Q: What surface of the target does this binder cover? The target is an HNH endonuclease from Planctomycetota, and the binder is an 85-residue minibinder.

Target: MAKCDEGYLCDVCGQPVERLFESDLYLRYVIGMLDPEVLHTTPERHTKCNPALAQFIVHEKFTPVECVGDFDKRNLDAAFVHQREQLVTRGYERLRELARLDLPIVDYPLPEFRGKFAR

Starting binder: GEEEVEEIIKEFKEKLKKIAGENYIFQLKPEKISGKLSFIVNVYIKKPGEEWIPLVDFKEASSLEEALEILEEAKEEAEEIVKSQ

Predicted starting complex, target first:
């Protein structure tokens, strides 16, 4: 894990987030949902502990997560769900790729989101 | 409370309809996250024949006041996008 390893406990289940591709925080970061300035102050959690987002990961190495209630993808526009699944799954693949790379955190996001929050 | 959130939802939906017609997705939901009350915000619009544009994408606001600021910024961005057609 990155510089924030001492605070890596999942804020939902209390267990360690041990791998980058298990991190909801970094998933949101690489797909352009979080400003890098807030990474060290935003609580960490497992991807599976945020089903509203994790439901969009469609990947052979990821056990599917079902979201129930208001954010269930079965209740959303089909074209939107398709676009969302493409984005979030690419983010998940990026996190798995990053585990094999030695990149600075600023370079973690998908190419289209690098510099999104730059001043 | 509940009634204040419902009124905000109603008012913001009307603003989005004026900007983008039926081409919007909007969610504002109070939710307890890590024992604290948070407000989940999603705002998307699209131009006809184009893909959905995320104006606000799973933003977690720590207060209703913060959520309102997020919504106002999203409205301004939506207006700019539609105007640039």
């Amino acid at each position: 894990m990155a510089k924030c390893d001492e605070g890596y406990l999942c804020d939902v289940c209390g267990q360690p987030v041990e791998r980058l591709f298990e991190s909801d925080l970094y998933l949101r970061y690489v797909i352009g949902m979080l400003d890098p300035e807030v990474l060290h102050t935003t609580p960490e959690r497992h991807t599976k502990c945020n089903p509203a987002l994790a439901q969009f990961i469609v990947h052979e190495k990821f056990t599917p997560v079902e979201c129930v209630g208001d954010f269930d993808k079965r209740n959303l526009d089909a074209a939107f769900v398709h676009q969302r699944e493409q984005l979030v799954t690419r983010g998940y693949e990026r996190l798995r790729e990053l585990a094999r790379l030695d990149l600075p955190i600023v370079d973690y996001p998908l190419p289209e989101f690098r510099g999104k929050f730059a001043r | 409370g509940e009634e204040e959130v419902e009124e905000i939802i109603k008012e913001f939906k009307e603003k989005l309809k004026k900007i983008a017609g039926e081409n919007y997705i909007f969610q504002l939901k109070p939710e307890k996250i890590s024992g604290k009350l948070s407000f989940i915000v999603n705002v998307y619009i699209k131009k006809p024949g184009e893909e959905w544009i995320p104006l606000v994408d799973f933003k977690e606001a720590s207060s209703l006041e913060e959520a309102l600021e997020i919504l106002e910024e999203a409205k301004e961005e939506a207006e700019e996008i539609v105007k640039s057609q």

A: The binder lays its strands over the target's hydrophobic Met33, Ala52, Leu53, Phe71 and Phe80, and also meets its charged Asp11, Arg45, Asp70, Asp77 and Arg84. Every structure and outcome here is predicted, and none is measured. Each variant is built on and compared with the template, the best design so far.

Q: What do the strand substitutions Gln27Arg, Lys29Gln and Asp57Asn do?

A: By the model, this variant is less likely to bind. In the template, Gln27 and Lys29 rest against the target's Phe71, and Asp57 forms a salt bridge with its Arg84. Neutral asparagine cannot keep that charge pair, a possible cost, but the variant has no reliable placement to inspect.

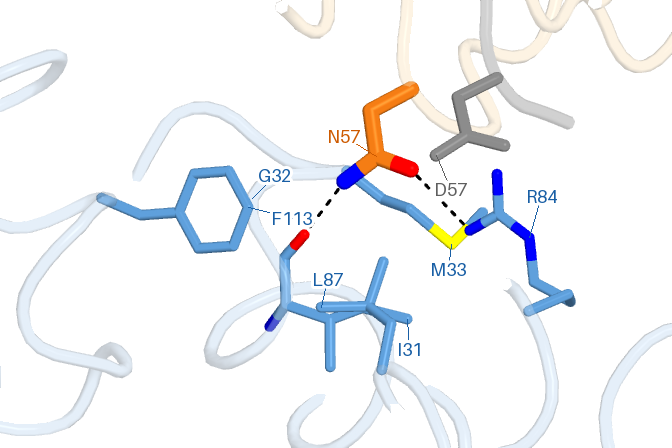
Asp57Asn near target Met33 and Arg84, with the old side chain gray, the new one orange and target residues blue. The close-ups each come from a single predicted structure, whose polar contacts are dashed; a bond that most other predictions lack is treated as absent in the text.

Q: And Ser34Arg with Trp52Lys, in the loops?

A: Predicted binding becomes less likely. Ser34 hydrogen-bonds to the target's Asp11, while Trp52 lies against its Phe80 and hydrogen-bonds to its Asp77 and Gln83. The new contacts are uncertain, though lysine is probably a poor replacement for a broad ring.

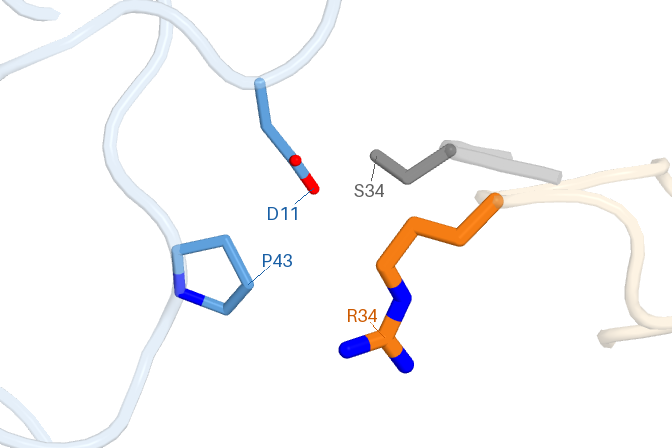
Ser34Arg, overlaid on the template's pose, near target Asp11 and Pro43.

Q: How about Ile25Lys, Asp57Pro and Phe58Leu?

A: The model rates this less likely to bind and cannot place it confidently. The template's Ile25 touches target Phe80, and its Phe58 meets target Ala52, Leu53 and Arg84. Lysine brings charge to a nonpolar contact, while proline removes an acid and may distort strand 3.

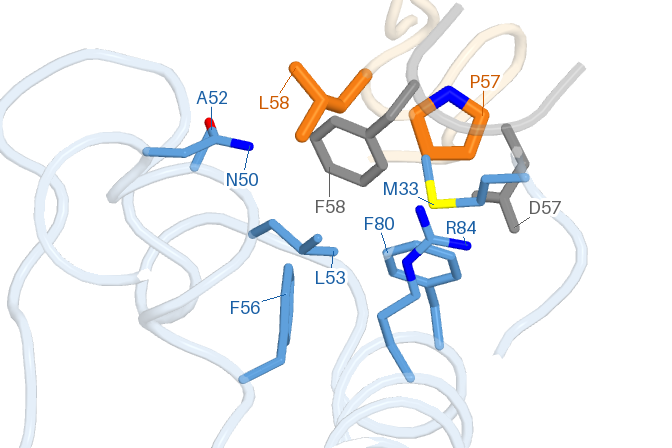
Phe58Leu and Asp57Pro near target Met33, Ala52, Leu53 and Arg84.

Q: What if Ile25Lys comes with Gln27Glu and Phe58Asp?

A: That too is less likely to bind, by the model. Side chains that touched the target's Phe80, Phe71 and Leu53 all become charged. No dependable pose emerges, perhaps because taking those charges out of water is costly.

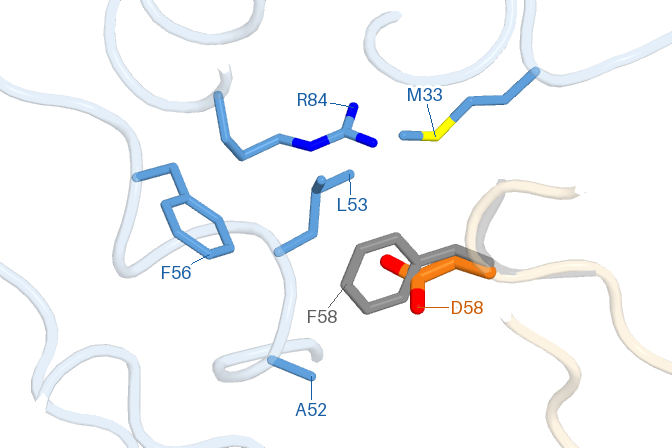
Phe58Asp, overlaid on the template's pose, near target Ala52, Leu53 and Arg84.

Q: What about Lys29Asp, Tyr44Trp and Asp57Thr?

A: The modelled chance of binding falls, and the pose is unresolved. Tyr44, on strand 2, touches the target's Phe80 and hydrogen-bonds to its Arg84. Tryptophan may crowd that spot, Asp29 may repel target Asp70, and threonine cannot keep the salt bridge at binder position 57.

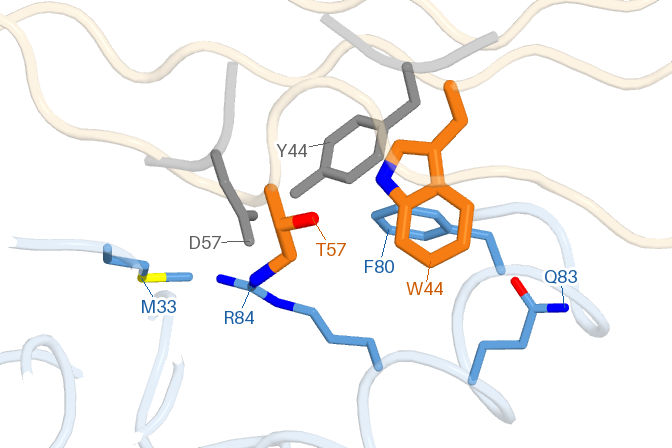
Tyr44Trp and Asp57Thr near target Met33, Phe80 and Arg84.

Q: And Glu31Met, Trp52Lys and Asp57Leu?

A: Binding is less likely in the prediction, so the starting design remains the template. Glu31 has no stable contact to lose here. With no trustworthy pose, the suspects are the ring removed from beside target Phe80 and the acid removed from beside target Arg84.

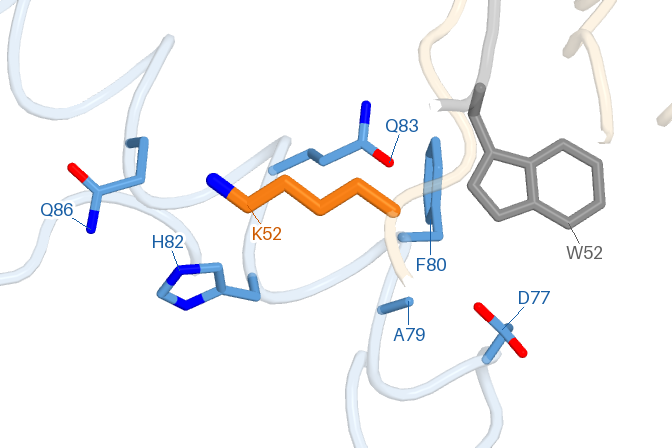
Trp52Lys, overlaid on the template's pose, near target Asp77, Phe80 and Gln83.

Q: What does Tyr44Phe do alone?

A: It makes the design far more likely to bind, by the model, and this becomes the template. Without its hydroxyl, the ring stays against the target's Phe80 and trades the hydrogen bond to its Arg84 for packing, suggesting that this spot prefers a nonpolar ring. Contact with target Phe71 also passes from the binder's Lys29 and Ile40 to its Ile25 and Asn42.

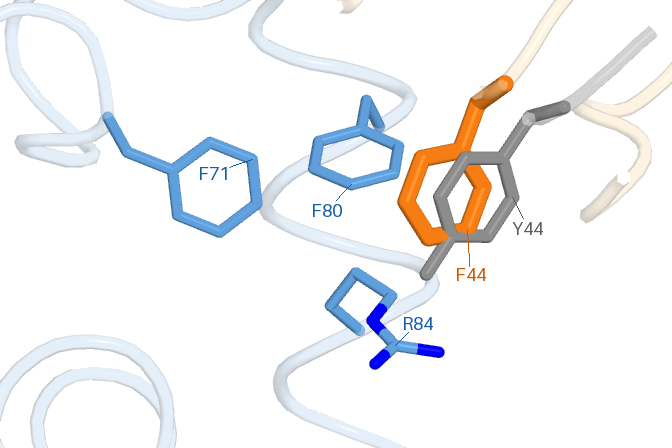
Tyr44Phe near target Phe71, Phe80 and Arg84.

Q: What comes of Ile25Val, Gly35Ala and Asn42Met?

A: They leave the design less likely to bind, by the model. The shorter Val25 still reaches the target's Phe80 but loses its Phe71, which may explain the drop. Met42 touches that Phe71 as asparagine did, and loop position 35 has no steady contact either way.

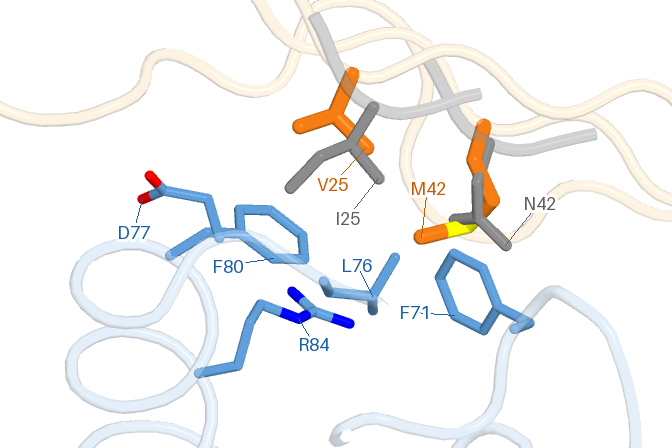
Ile25Val and Asn42Met near target Phe71 and Phe80.

Q: And Ile9Lys with Ile33Arg?

A: The model finds this pair more likely to bind, and both are kept. On strand 1, Ile33 only grazes the target, whereas Arg33 lies against its Asp11 and Arg45 and forms a salt bridge with that aspartate. The bridge plausibly outweighs repulsion from target Arg28 and Arg45. Lys9, on helix 1, shows no steady contact, though its contribution cannot be separated.

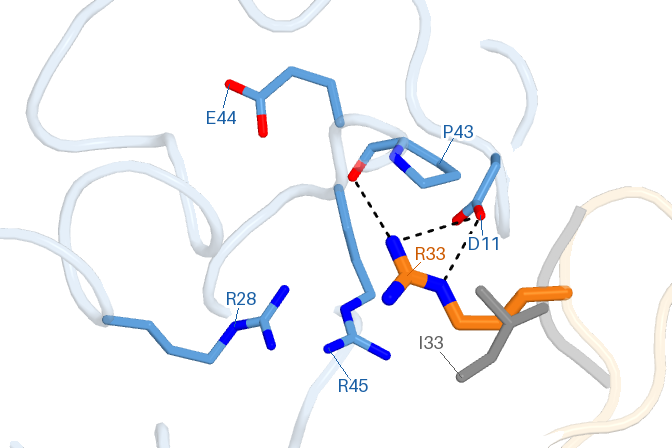
Ile33Arg near target Asp11, Arg28 and Arg45.

Q: How do Glu31Asp and Phe58Arg fare?

A: Predicted binding is far less likely, with no convincing pose. In the template, Glu31 now pairs with target Arg45, and Phe58 sits among target Met33, Ala52, Leu53 and Phe71. The shorter acid may not reach its partner, and arginine probably suits that hydrophobic patch badly.

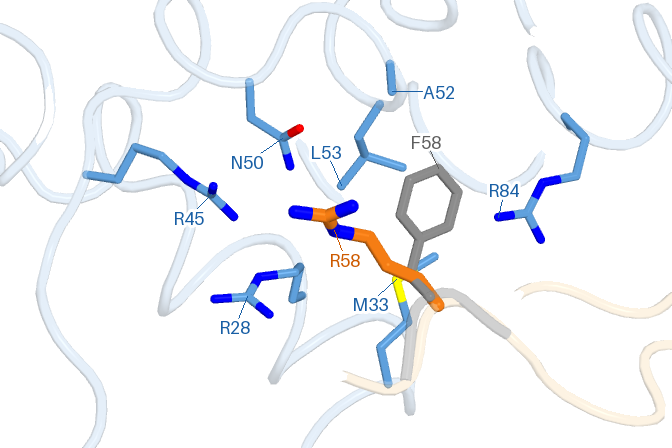
Phe58Arg, overlaid on the template's pose, near target Met33, Ala52 and Leu53.

Q: What about Gln27Met, Arg33Tyr and Asp57Leu?

A: This variant is far less likely to bind, by the model. Met27 adds contact with target Ala52, and Tyr33 and Leu57 still touch the target, but the salt bridges to its Asp11 and Arg84 vanish. The binder shifts, and its Phe44 leaves that arginine. Packing apparently does not make up for the charge pairs.

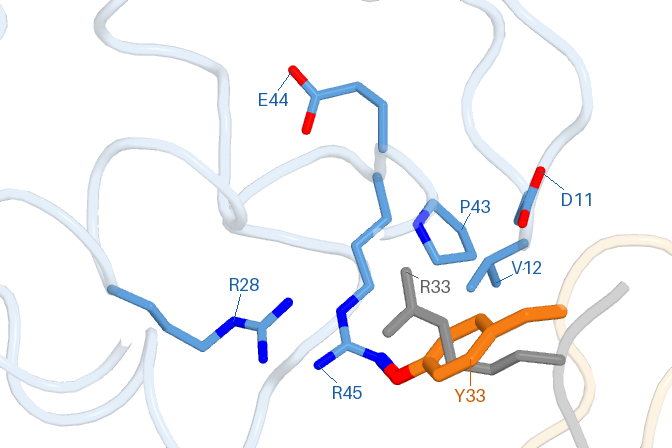
Arg33Tyr near target Asp11, Pro43 and Arg45.

Q: And Lys29Ile, Leu68Lys and Glu76Lys?

A: Together they raise the modelled likelihood of binding and enter the template. Lys29 had no stable contact left, while Ile29, nonpolar and well suited to a strand, meets target Phe71. The backbone of binder Ser34 also gains a hydrogen bond to target Asp11. Binder positions 68 and 76, on helix 2, have no steady contacts to explain any part they play.

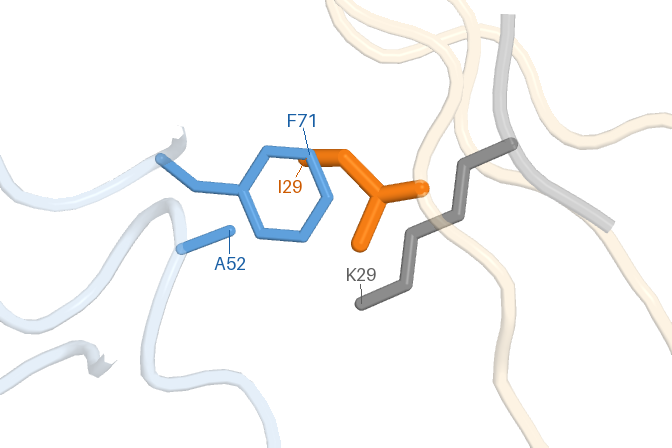
Lys29Ile near target Ala52 and Phe71.

Q: What follows from Pro30Lys, Arg33Trp and Glu51Tyr?

A: Binding becomes far less likely, the model predicts. Trp33 still touches the target's Arg45 but loses the salt bridge to its Asp11 and a hydrogen bond to its Pro43 backbone. The binder's Glu31 also loses its salt bridge. Binder positions 30 and 51 hardly engage the target before or after, so the disrupted polar network seems the likelier cause.

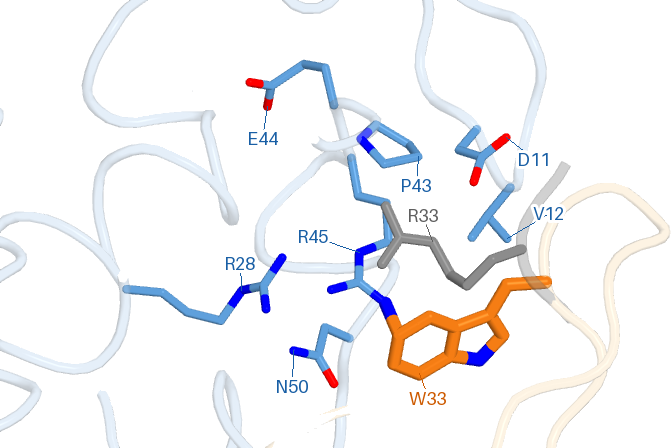
Arg33Trp near target Asp11, Pro43 and Arg45.

Q: How about Gln27Gly, Ile53Met and Lys59Glu?

A: By the model, this variant is more likely to bind, and it becomes the template. Gly27 gives up most of glutamine's contact with target Phe71, but the binder's Asn42 settles against that ring. Its Lys13 gains a salt bridge with target Asp70, although its Glu6 also nears that acid. Removing a side chain may allow this fit. Binder positions 53 and 59, on strand 3, make no steady contact, and no substitution can take sole credit.

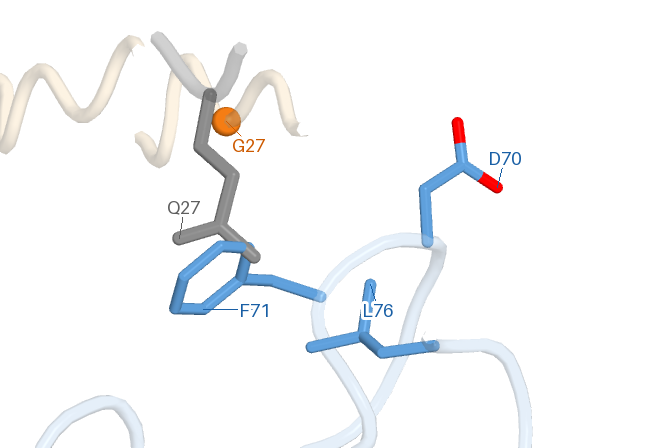
Gln27Gly near target Asp70, Phe71 and Leu76.

Q: And Lys9Ile with Phe58Gly?

A: The predicted chance of binding is about the same, so the template stays. Ile9 drops the salt bridge that Lys9 now makes with target Asp70, and Gly58 loses the ring's hydrophobic contacts, only brushing target Met33. The binder's Glu6 is no longer close to Asp70, which may compensate, but the contacts do not really explain this tolerance.

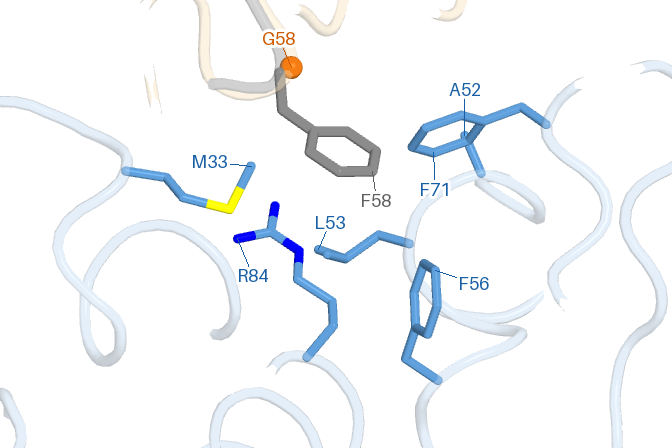
Phe58Gly near target Met33, Ala52, Leu53 and Phe71.

Q: What about Phe44Gln, Trp52Ile and Phe58Tyr?

A: The model judges this far less likely to bind and finds no reliable pose. Both rings that lay against the target's Phe80 are gone, and tyrosine may push a hydroxyl into the patch around its Leu53. Any of these could contribute.

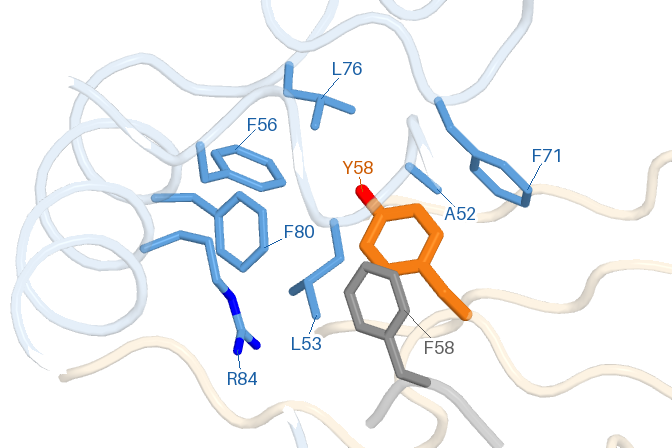
Phe58Tyr near target Ala52, Leu53, Phe71 and Phe80.

Q: And Phe58Met alone?

A: It is less likely to bind, by the model. Methionine keeps contact with the target's Met33, Ala52 and Leu53 but misses its Phe71, and binder Phe44 loses target Arg84. Since glycine is tolerated here alongside Lys9Ile, lost bulk is an incomplete explanation, and the disturbance at Phe44 may matter more.

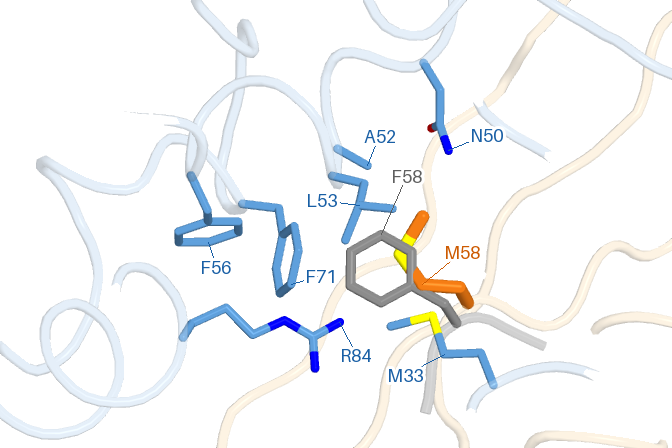
Phe58Met near target Met33, Leu53, Phe71 and Arg84.

Q: Which design comes out best overall?

A: The current template, which is far more likely to bind than the start, by the model, and has a confidently predicted interface. It carries Ile9Lys, Gln27Gly, Lys29Ile, Ile33Arg, Tyr44Phe, Ile53Met, Lys59Glu, Leu68Lys and Glu76Lys.

Final binder: GEEEVEEIKKEFKEKLKKIAGENYIFGLIPEKRSGKLSFIVNVFIKKPGEEWMPLVDFEEASSLEEAKEILEEAKKEAEEIVKSQ

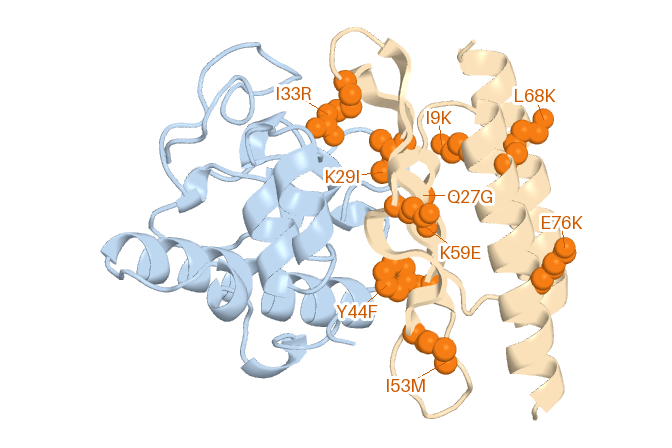
The final complex, with the target pale blue, the binder pale orange and side chains that differ from the start as orange spheres.

Q: So what does this target want from a binder?

A: The predictions favor a nonpolar center with matched charges around it. The clearest preference is phenylalanine over tyrosine at binder position 44, against the target's Phe80 and Arg84. The binder's Ile25 and Trp52 also cover that Phe80, while its Ile29 and Asn42 meet target Phe71. At binder position 58, phenylalanine is favored over methionine, though a ring there may be dispensable.

Around that center, they favor binder Arg33 and Ser34 facing target Asp11, acids at 31 and 60 facing target Arg45, an acid at 57 facing target Arg84, and helix 1 lysines near target Asp70. They disfavor charges on the hydrophobic patch, aromatics in place of Arg33, and losing Trp52 or Asp57, although these warnings all rest on variants with several substitutions.